# A nanobody against the twitching motility protein PilT

The target is the twitching motility protein PilT from *Paenibacillus*, possibly a single domain of it.

Target sequence: MIGTVVTLSRFLLDTNVCIYCLDGNPKIINYLGDIIRNPHNELILSVITEAELFSSTKVYNNPSLKAEISSFIDSTDEVKEITREIACTAGEIRAYFHQNLGKKIKLPDALIAATAIHLKATLVSNNDRDFTDALSRYETVYYNPVK

Starting nanobody, numbered sequentially like the target: QVQLVESGGGPVEAGGSLRLSCAASGRGSEKYSIAWFRQAPGKEREFLSVLSPTGSASSIADSVKGRFTMSRDPAKITVYLQMNGLKPEDTAVYYCAAIKLYTSYIVSRPEYYDDWGQGTQVTVSS

This is the structural model for those sequences.
Amino acid sequence: MIGTVVTLSRFLLDTNVCIYCLDGNPKIINYLGDIIRNPHNELILSVITEAELFSSTKVYNNPSLKAEISSFIDSTDEVKEITREIACTAGEIRAYFHQNLGKKIKLPDALIAATAIHLKATLVSNNDRDFTDALSRYETVYYNPVK
Amino acid sequence: QVQLVESGGGPVEAGGSLRLSCAASGRGSEKYSIAWFRQAPGKEREFLSVLSPTGSASSIADSVKGRFTMSRDPAKITVYLQMNGLKPEDTAVYYCAAIKLYTSYIVSRPEYYDDWGQGTQVTVSS
Repeated sequence: MIGTVVTLSRFLLDTNVCIYCLDGNPKIINYLGDIIRNPHNELILSVITEAELFSSTKVYNNPSLKAEISSFIDSTDEVKEITREIACTAGEIRAYFHQNLGKKIKLPDALIAATAIHLKATLVSNNDRDFTDALSRYETVYYNPVK
Repeated sequence: QVQLVESGGGPVEAGGSLRLSCAASGRGSEKYSIAWFRQAPGKEREFLSVLSPTGSASSIADSVKGRFTMSRDPAKITVYLQMNGLKPEDTAVYYCAAIKLYTSYIVSRPEYYDDWGQGTQVTVSS
């Protein structure tokens, strides 16, 4: 019973990519469309992204948009919760930014980066500035589908 | 991955009704959106309707709006397409298809679907 060796590829989508997708950006639609055709690929969101997608007053006041966002989220392979290990890594990333780079990274972004690290997932985002640095000490892959 | 079996097609007189069924099975099938497409001879596959995995979101093509309705068995293993007011131009092979991700911009595009049923013929006589 030796079939094809299956490599599972995990993609953690940052909030900006999700927003681009929900807004119909052609590059993002084509990118995600190609990813989902491969059954060995998994699309994953952080609970942080879930919170951010529901955060606008436009969404809050629009049941149809809320339903579409809910359906988008529920149709991903996993919505990853923030564990203590993820939280700790996020804190270390923020300390690294403060101490070694002389700058700040927002806590939600640090949590997203930490989630990708712990999942061993490709982080898919249009935030090169923060995520290039946040992942620089880890073997986690970063990909920007907009560029 | 997702296995899809359509049924319920056949001949019908213009103005009549049919209900197509799509039985979905396989590991993880509950996480998939299920869509209906149709294909007339010599034409491209045409998107008709889609229902998100929980049924909380749906879309239907303007060409069949008001005549076709999509619904789901409470057990979530069968999806239906209720077709009313059928016309000769509705003659086609009807396919159900499954897709992992719900967004209105992806679910209407047949090129992103890998899991298809074998199709069921609907023939509307005038």

All structures and outcomes here are computed predictions, and no binding was measured.

## Round 1: Y32R

Binder Y32, in CDR1, has no steady target contact. Relative to the starting design, Y32R is predicted to make a better binder, and it becomes the current lead. The arginine makes no steady contact either, so any benefit is probably indirect. Binder K31 and K100 now pack on target D77 and I36 respectively, while binder D114 loses its salt bridge to target R37.

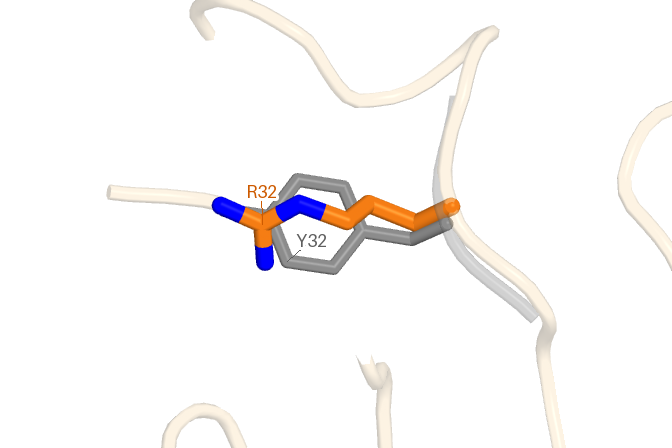
Y32R, with no target residue near enough to draw; close-ups show old side chains in gray, new ones in orange and target residues in blue. These views use one predicted model apiece and draw its polar contacts as dashes; the description keeps to bonds found in a majority of the models.

## Round 2: Y102R and Y112L

In CDR3, Y102 packs on target S71 and hydrogen-bonds through its backbone to S75. Binder Y112 hydrogen-bonds to target N30 and rests on G33 and R37. The pair is predicted to reduce affinity sharply. No reliable pose emerges, and the loss cannot be assigned to either tyrosine.

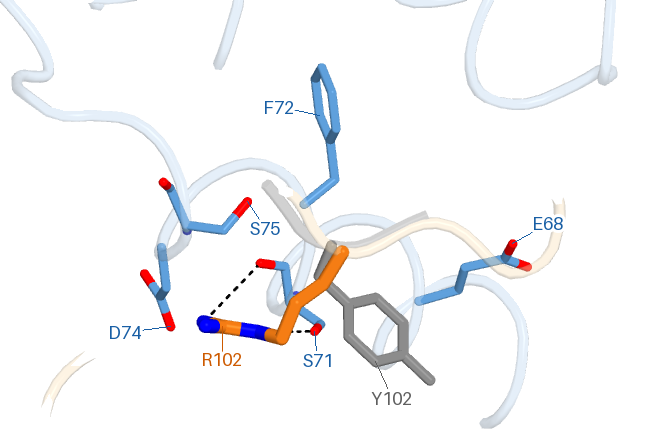
Y102R with target E68, S71, F72 and S75.

## Round 3: K31T and Y102N

Binder K31 hydrogen-bonds to the backbone of target D74 and T76 and packs on D77, while binder Y102 lies on target S71. This variant likely binds far more loosely than the current lead. T31 has no steady contact, N102 keeps only the backbone bond to target S75, and CDR2 loses hydrogen bonds to target S71. Both shorter side chains may fall short of their partners.

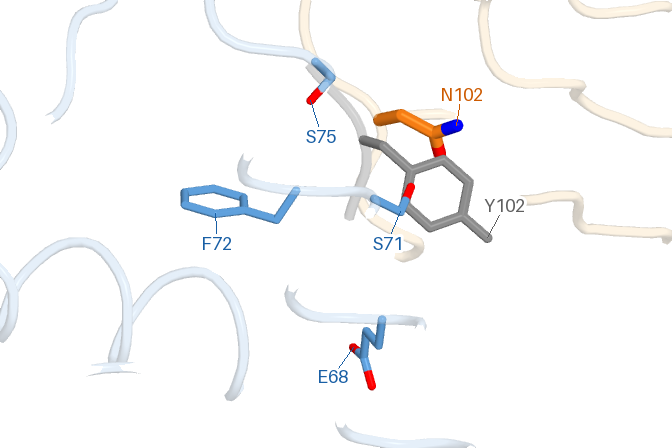
Y102N with target E68, S71, F72 and S75.

## Round 4: Y105F and I106P

Binder Y105 covers target D23, G24 and I29, and binder I106 also packs on I29. The prediction classes these mutations as strongly affinity-reducing. The binder cannot be placed with confidence. Proline may distort CDR3, though the missing tyrosine hydroxyl could also matter.

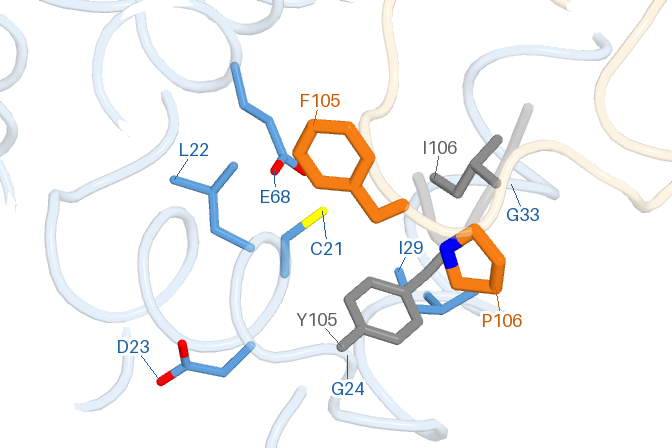
Y105F and I106P laid onto the earlier pose, with target D23, G24 and I29.

## Round 5: P53Q and S104R

P53, in CDR2, packs on target S75, and S104, in CDR3, hydrogen-bonds to target E68. The variant is expected to outbind the current lead and takes its place. Binder R104 packs on target E68 and forms a salt bridge with it, whereas binder Q53 only grazes target D74 and S75. The charge pair is the likelier cause, although neither mutation is tried alone.

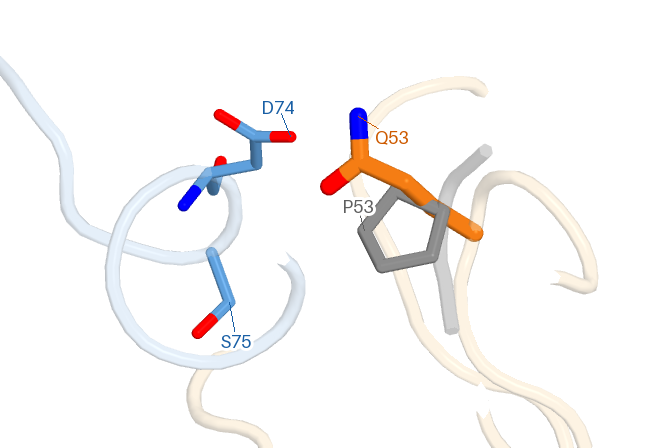
P53Q with target D74 and S75.

## Round 6: L101F

Binder L101 sits in a hydrophobic patch of target L32, I36, L43 and F72. Relative to the current lead, L101F is predicted to make a poorer binder. The ring leaves L32 and reaches S75 and T76, while binder I99 loses target I36 and binder K100 loses its bond to the target N41 backbone. In this setting, the bulkier residue seems to unsettle its neighbours.

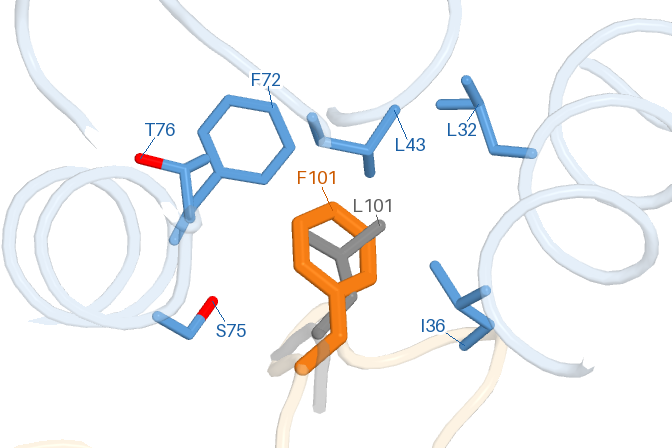
L101F with target L32, I36, L43 and F72.

## Round 7: Y112T

Binder Y112 hydrogen-bonds to target N30 and packs on G33 and R37. Its mutation to threonine is predicted to reduce affinity. T112 only brushes target R37, probably because it is too short to cover the helix or reach N30.

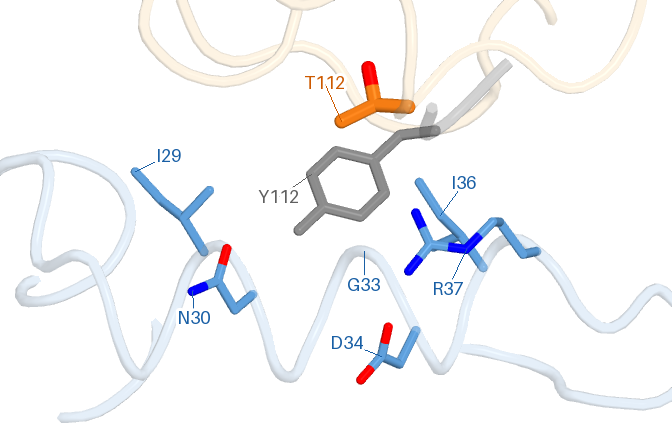
Y112T with target N30, G33 and R37.

## Round 8: I106Y and R109S

Binder I106 packs on target I29, and binder R109 hydrogen-bonds to target N30. Binding is likely much looser than with the current lead. Y106 spreads over target C21, I29, G33 and I36, adding hydrogen bonds to the target backbone, but S109 has no steady contact. Binder I99, L101 and T103 lose packing, so the ring may displace existing contacts; the lost arginine may also contribute.

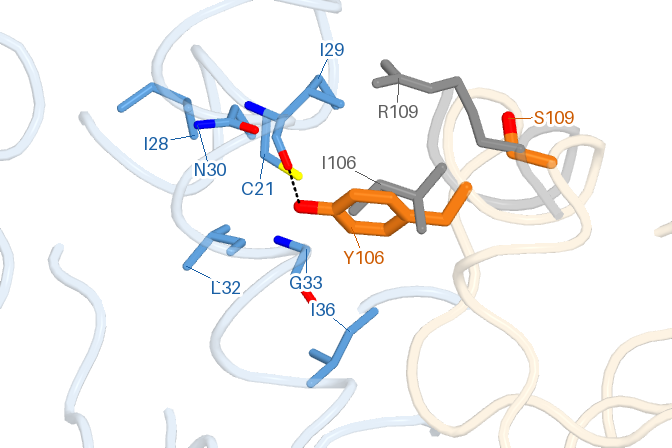
I106Y and R109S with target C21, I29, N30, G33 and I36.

## Round 9: Q53P and L101P

Binder Q53 lightly touches target D74 and S75, while binder L101 fills the hydrophobic patch. The computed classification is strongly affinity-reducing. No dependable pose is found. Since earlier leads tolerate P53, suspicion falls on P101, which shrinks a hydrophobic anchor and constrains the loop.

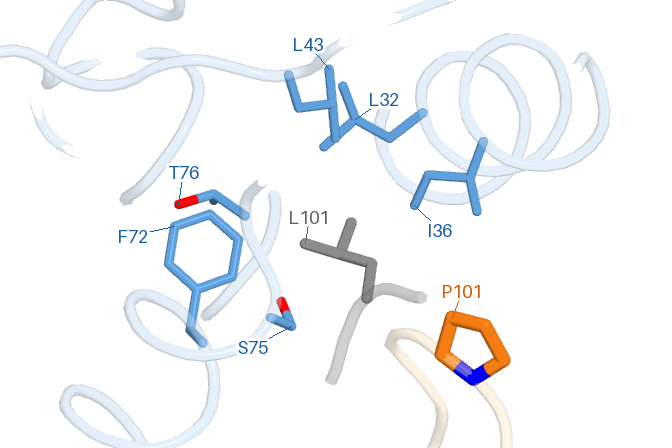
L101P with target L32, I36, L43 and F72.

## Round 10: Y102D and R104T

Binder Y102 packs on target S71, and binder R104 pairs with target E68. The variant is predicted to fall far short of the current lead. D102 hydrogen-bonds to target S71, but binder S52 and S56 stop doing so, and T104 hardly reaches target E68. Removing a salt bridge while adding negative charge near that glutamate is plausibly costly.

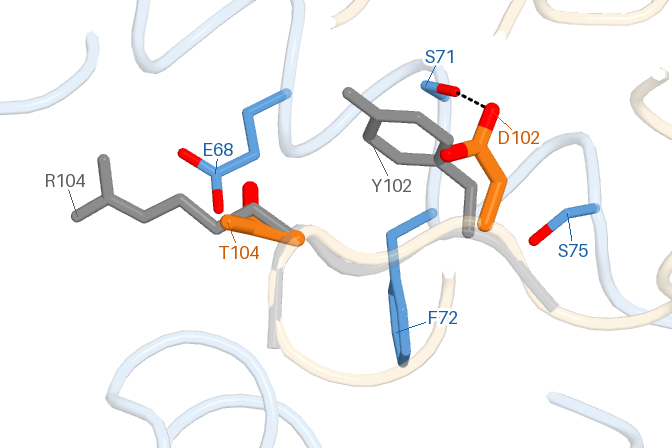
Y102D and R104T with target E68, S71 and S75.

## Round 11: Y105N and I106W

Binder Y105 lies across target D23, G24 and I29, sharing I29 with binder I106. Relative to the current lead, the pair makes a poorer predicted binder. N105 keeps target G24 and bonds to the L22 backbone, while W106 covers target I29, L32, G33 and I36. Binder I99, K100 and R109 lose contacts, suggesting that the added bulk rearranges the loop without improving its fit.

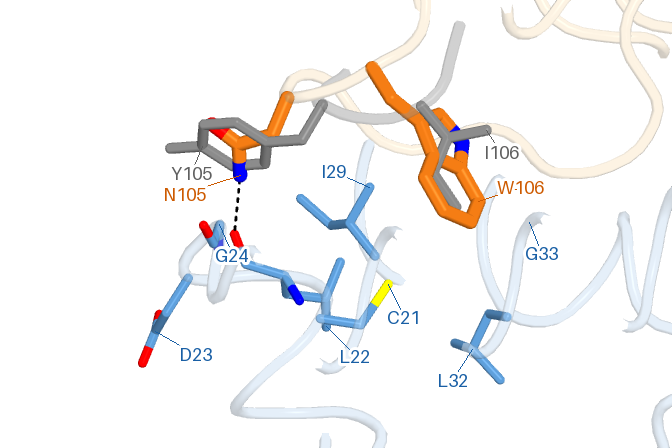
Y105N and I106W with target L22, G24, I29, L32 and G33.

## Round 12: K100V and L101F

Binder K100 forms a salt bridge with target D77 and hydrogen-bonds to the N41 backbone. Binder L101 occupies the hydrophobic patch. Together the mutations are predicted to enhance affinity greatly, giving a new current lead.

The pose shifts. V100 packs on target I36 and bonds through its backbone to S75, while F101 contacts target C21, L32, I36, F72 and S75. Binder Q53 takes over hydrogen bonding to target S71 from binder S52 and S56. Because L101F alone fares worse, releasing the lysine's polar ties may let the ring settle, although K100V is never tried alone.

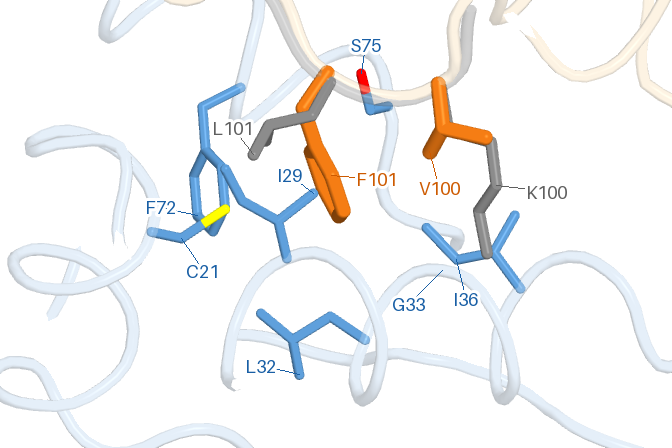
K100V and L101F with target C21, L32, I36, F72 and S75, the old binder laid onto the new pose.

## Round 13: Y102K and T103Y

In the shifted pose, binder Y102 packs on target E68 and binder T103 on target L22. This variant likely binds much more loosely than the current lead. Its pose is uncertain, so contacts offer no explanation. Losing one ring and crowding in another could each be responsible.

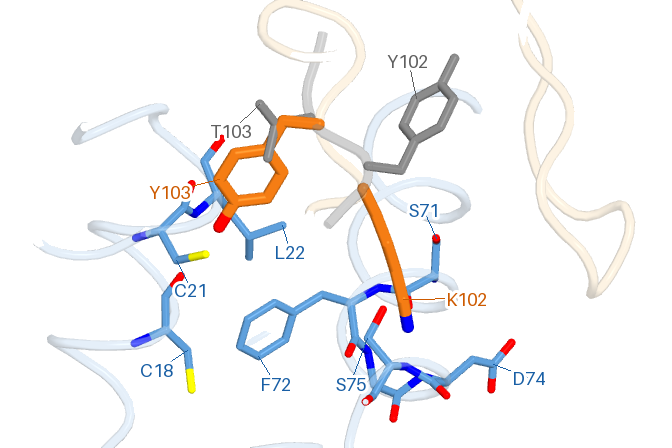
Y102K and T103Y laid onto the earlier pose, with target C21, L22, S71 and F72.

## Round 14: R27N and S33T

In CDR1, R27 packs on target P39 and S33 grazes target S71. The prediction classes the pair as affinity-reducing. N27 barely reaches target P39, T33 has no steady contact, and binder Q53 loses its hold on target S71. Weakening these peripheral supports may explain the decline.

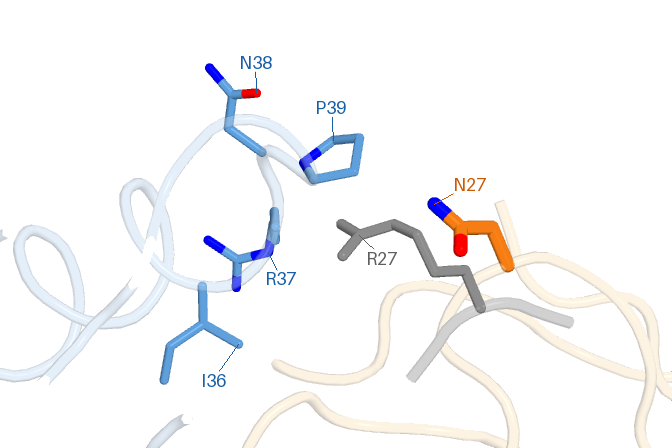
R27N with target R37, N38 and P39.

## Round 15: K31R and D114E

Binder K31 and D114 form salt bridges with target D77 and R37 respectively. The variant is expected to match the current lead, which is retained. Both bridges survive, and R31 adds packing on target S75. Charge seems to matter more here than exact length.

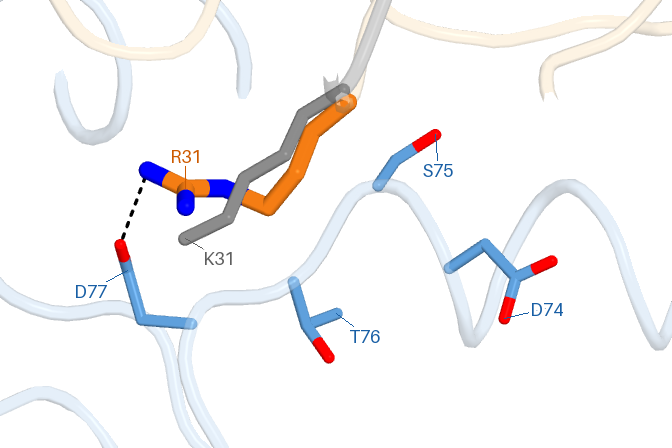
K31R with target S75 and D77.

## Round 16: Y102A

Binder Y102 packs on target E68. Relative to the current lead, Y102A is predicted to make a far poorer binder. Alanine scarcely touches target E68, and binder Q53 stops packing on target S71. This single mutation suggests that the tyrosine both covers the helix and supports neighbouring contacts, consistent with the losses in every other variant replacing it.

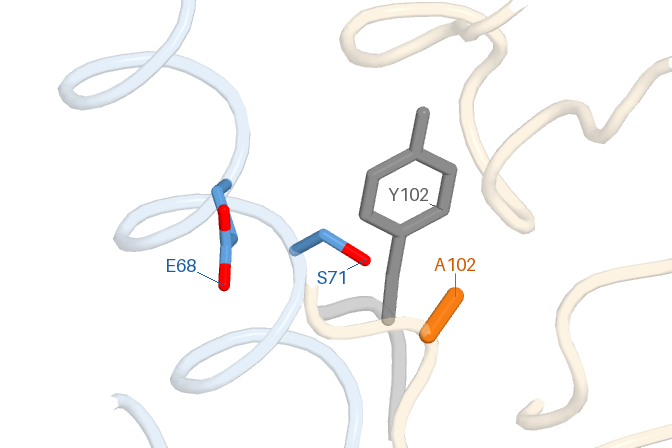
Y102A with target E68 and S71.

## What this target wants from a binder

The best design, from round 12, carries Y32R, P53Q, K100V, L101F and S104R. It is predicted to bind far better than the start, with a confidently modelled interface.

Final sequence: QVQLVESGGGPVEAGGSLRLSCAASGRGSEKRSIAWFRQAPGKEREFLSVLSQTGSASSIADSVKGRFTMSRDPAKITVYLQMNGLKPEDTAVYYCAAIVFYTRYIVSRPEYYDDWGQGTQVTVSS

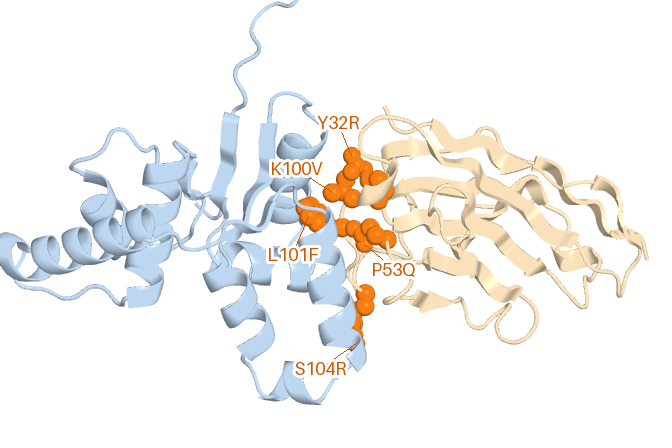
The final complex, with the target pale blue, the binder pale orange and side chains that differ from the start as orange spheres.

The predictions favor a hydrophobic CDR3 centre, with binder V100 and F101 together against target L32, I36 and F72. They favor tyrosine at binder 102 and arginine at 104, both on target E68, with glutamine at 53 hydrogen-bonding to target S71 and S75. Around target G24 and I29, they favor keeping binder Y105, I106 and Y112. At the rim, binder 31 suits a positive charge facing target D77, and binder 114 a negative one facing target R37.

The predictions disfavor replacing binder Y102, shortening Y112 to threonine, and placing F101 beside K100. Variants with proline at binder 101 or 106, or a large aromatic at 106, also fare worse, though each carries a second mutation. Extra contacts at one position appear to help only when the rest of the loop can accommodate them.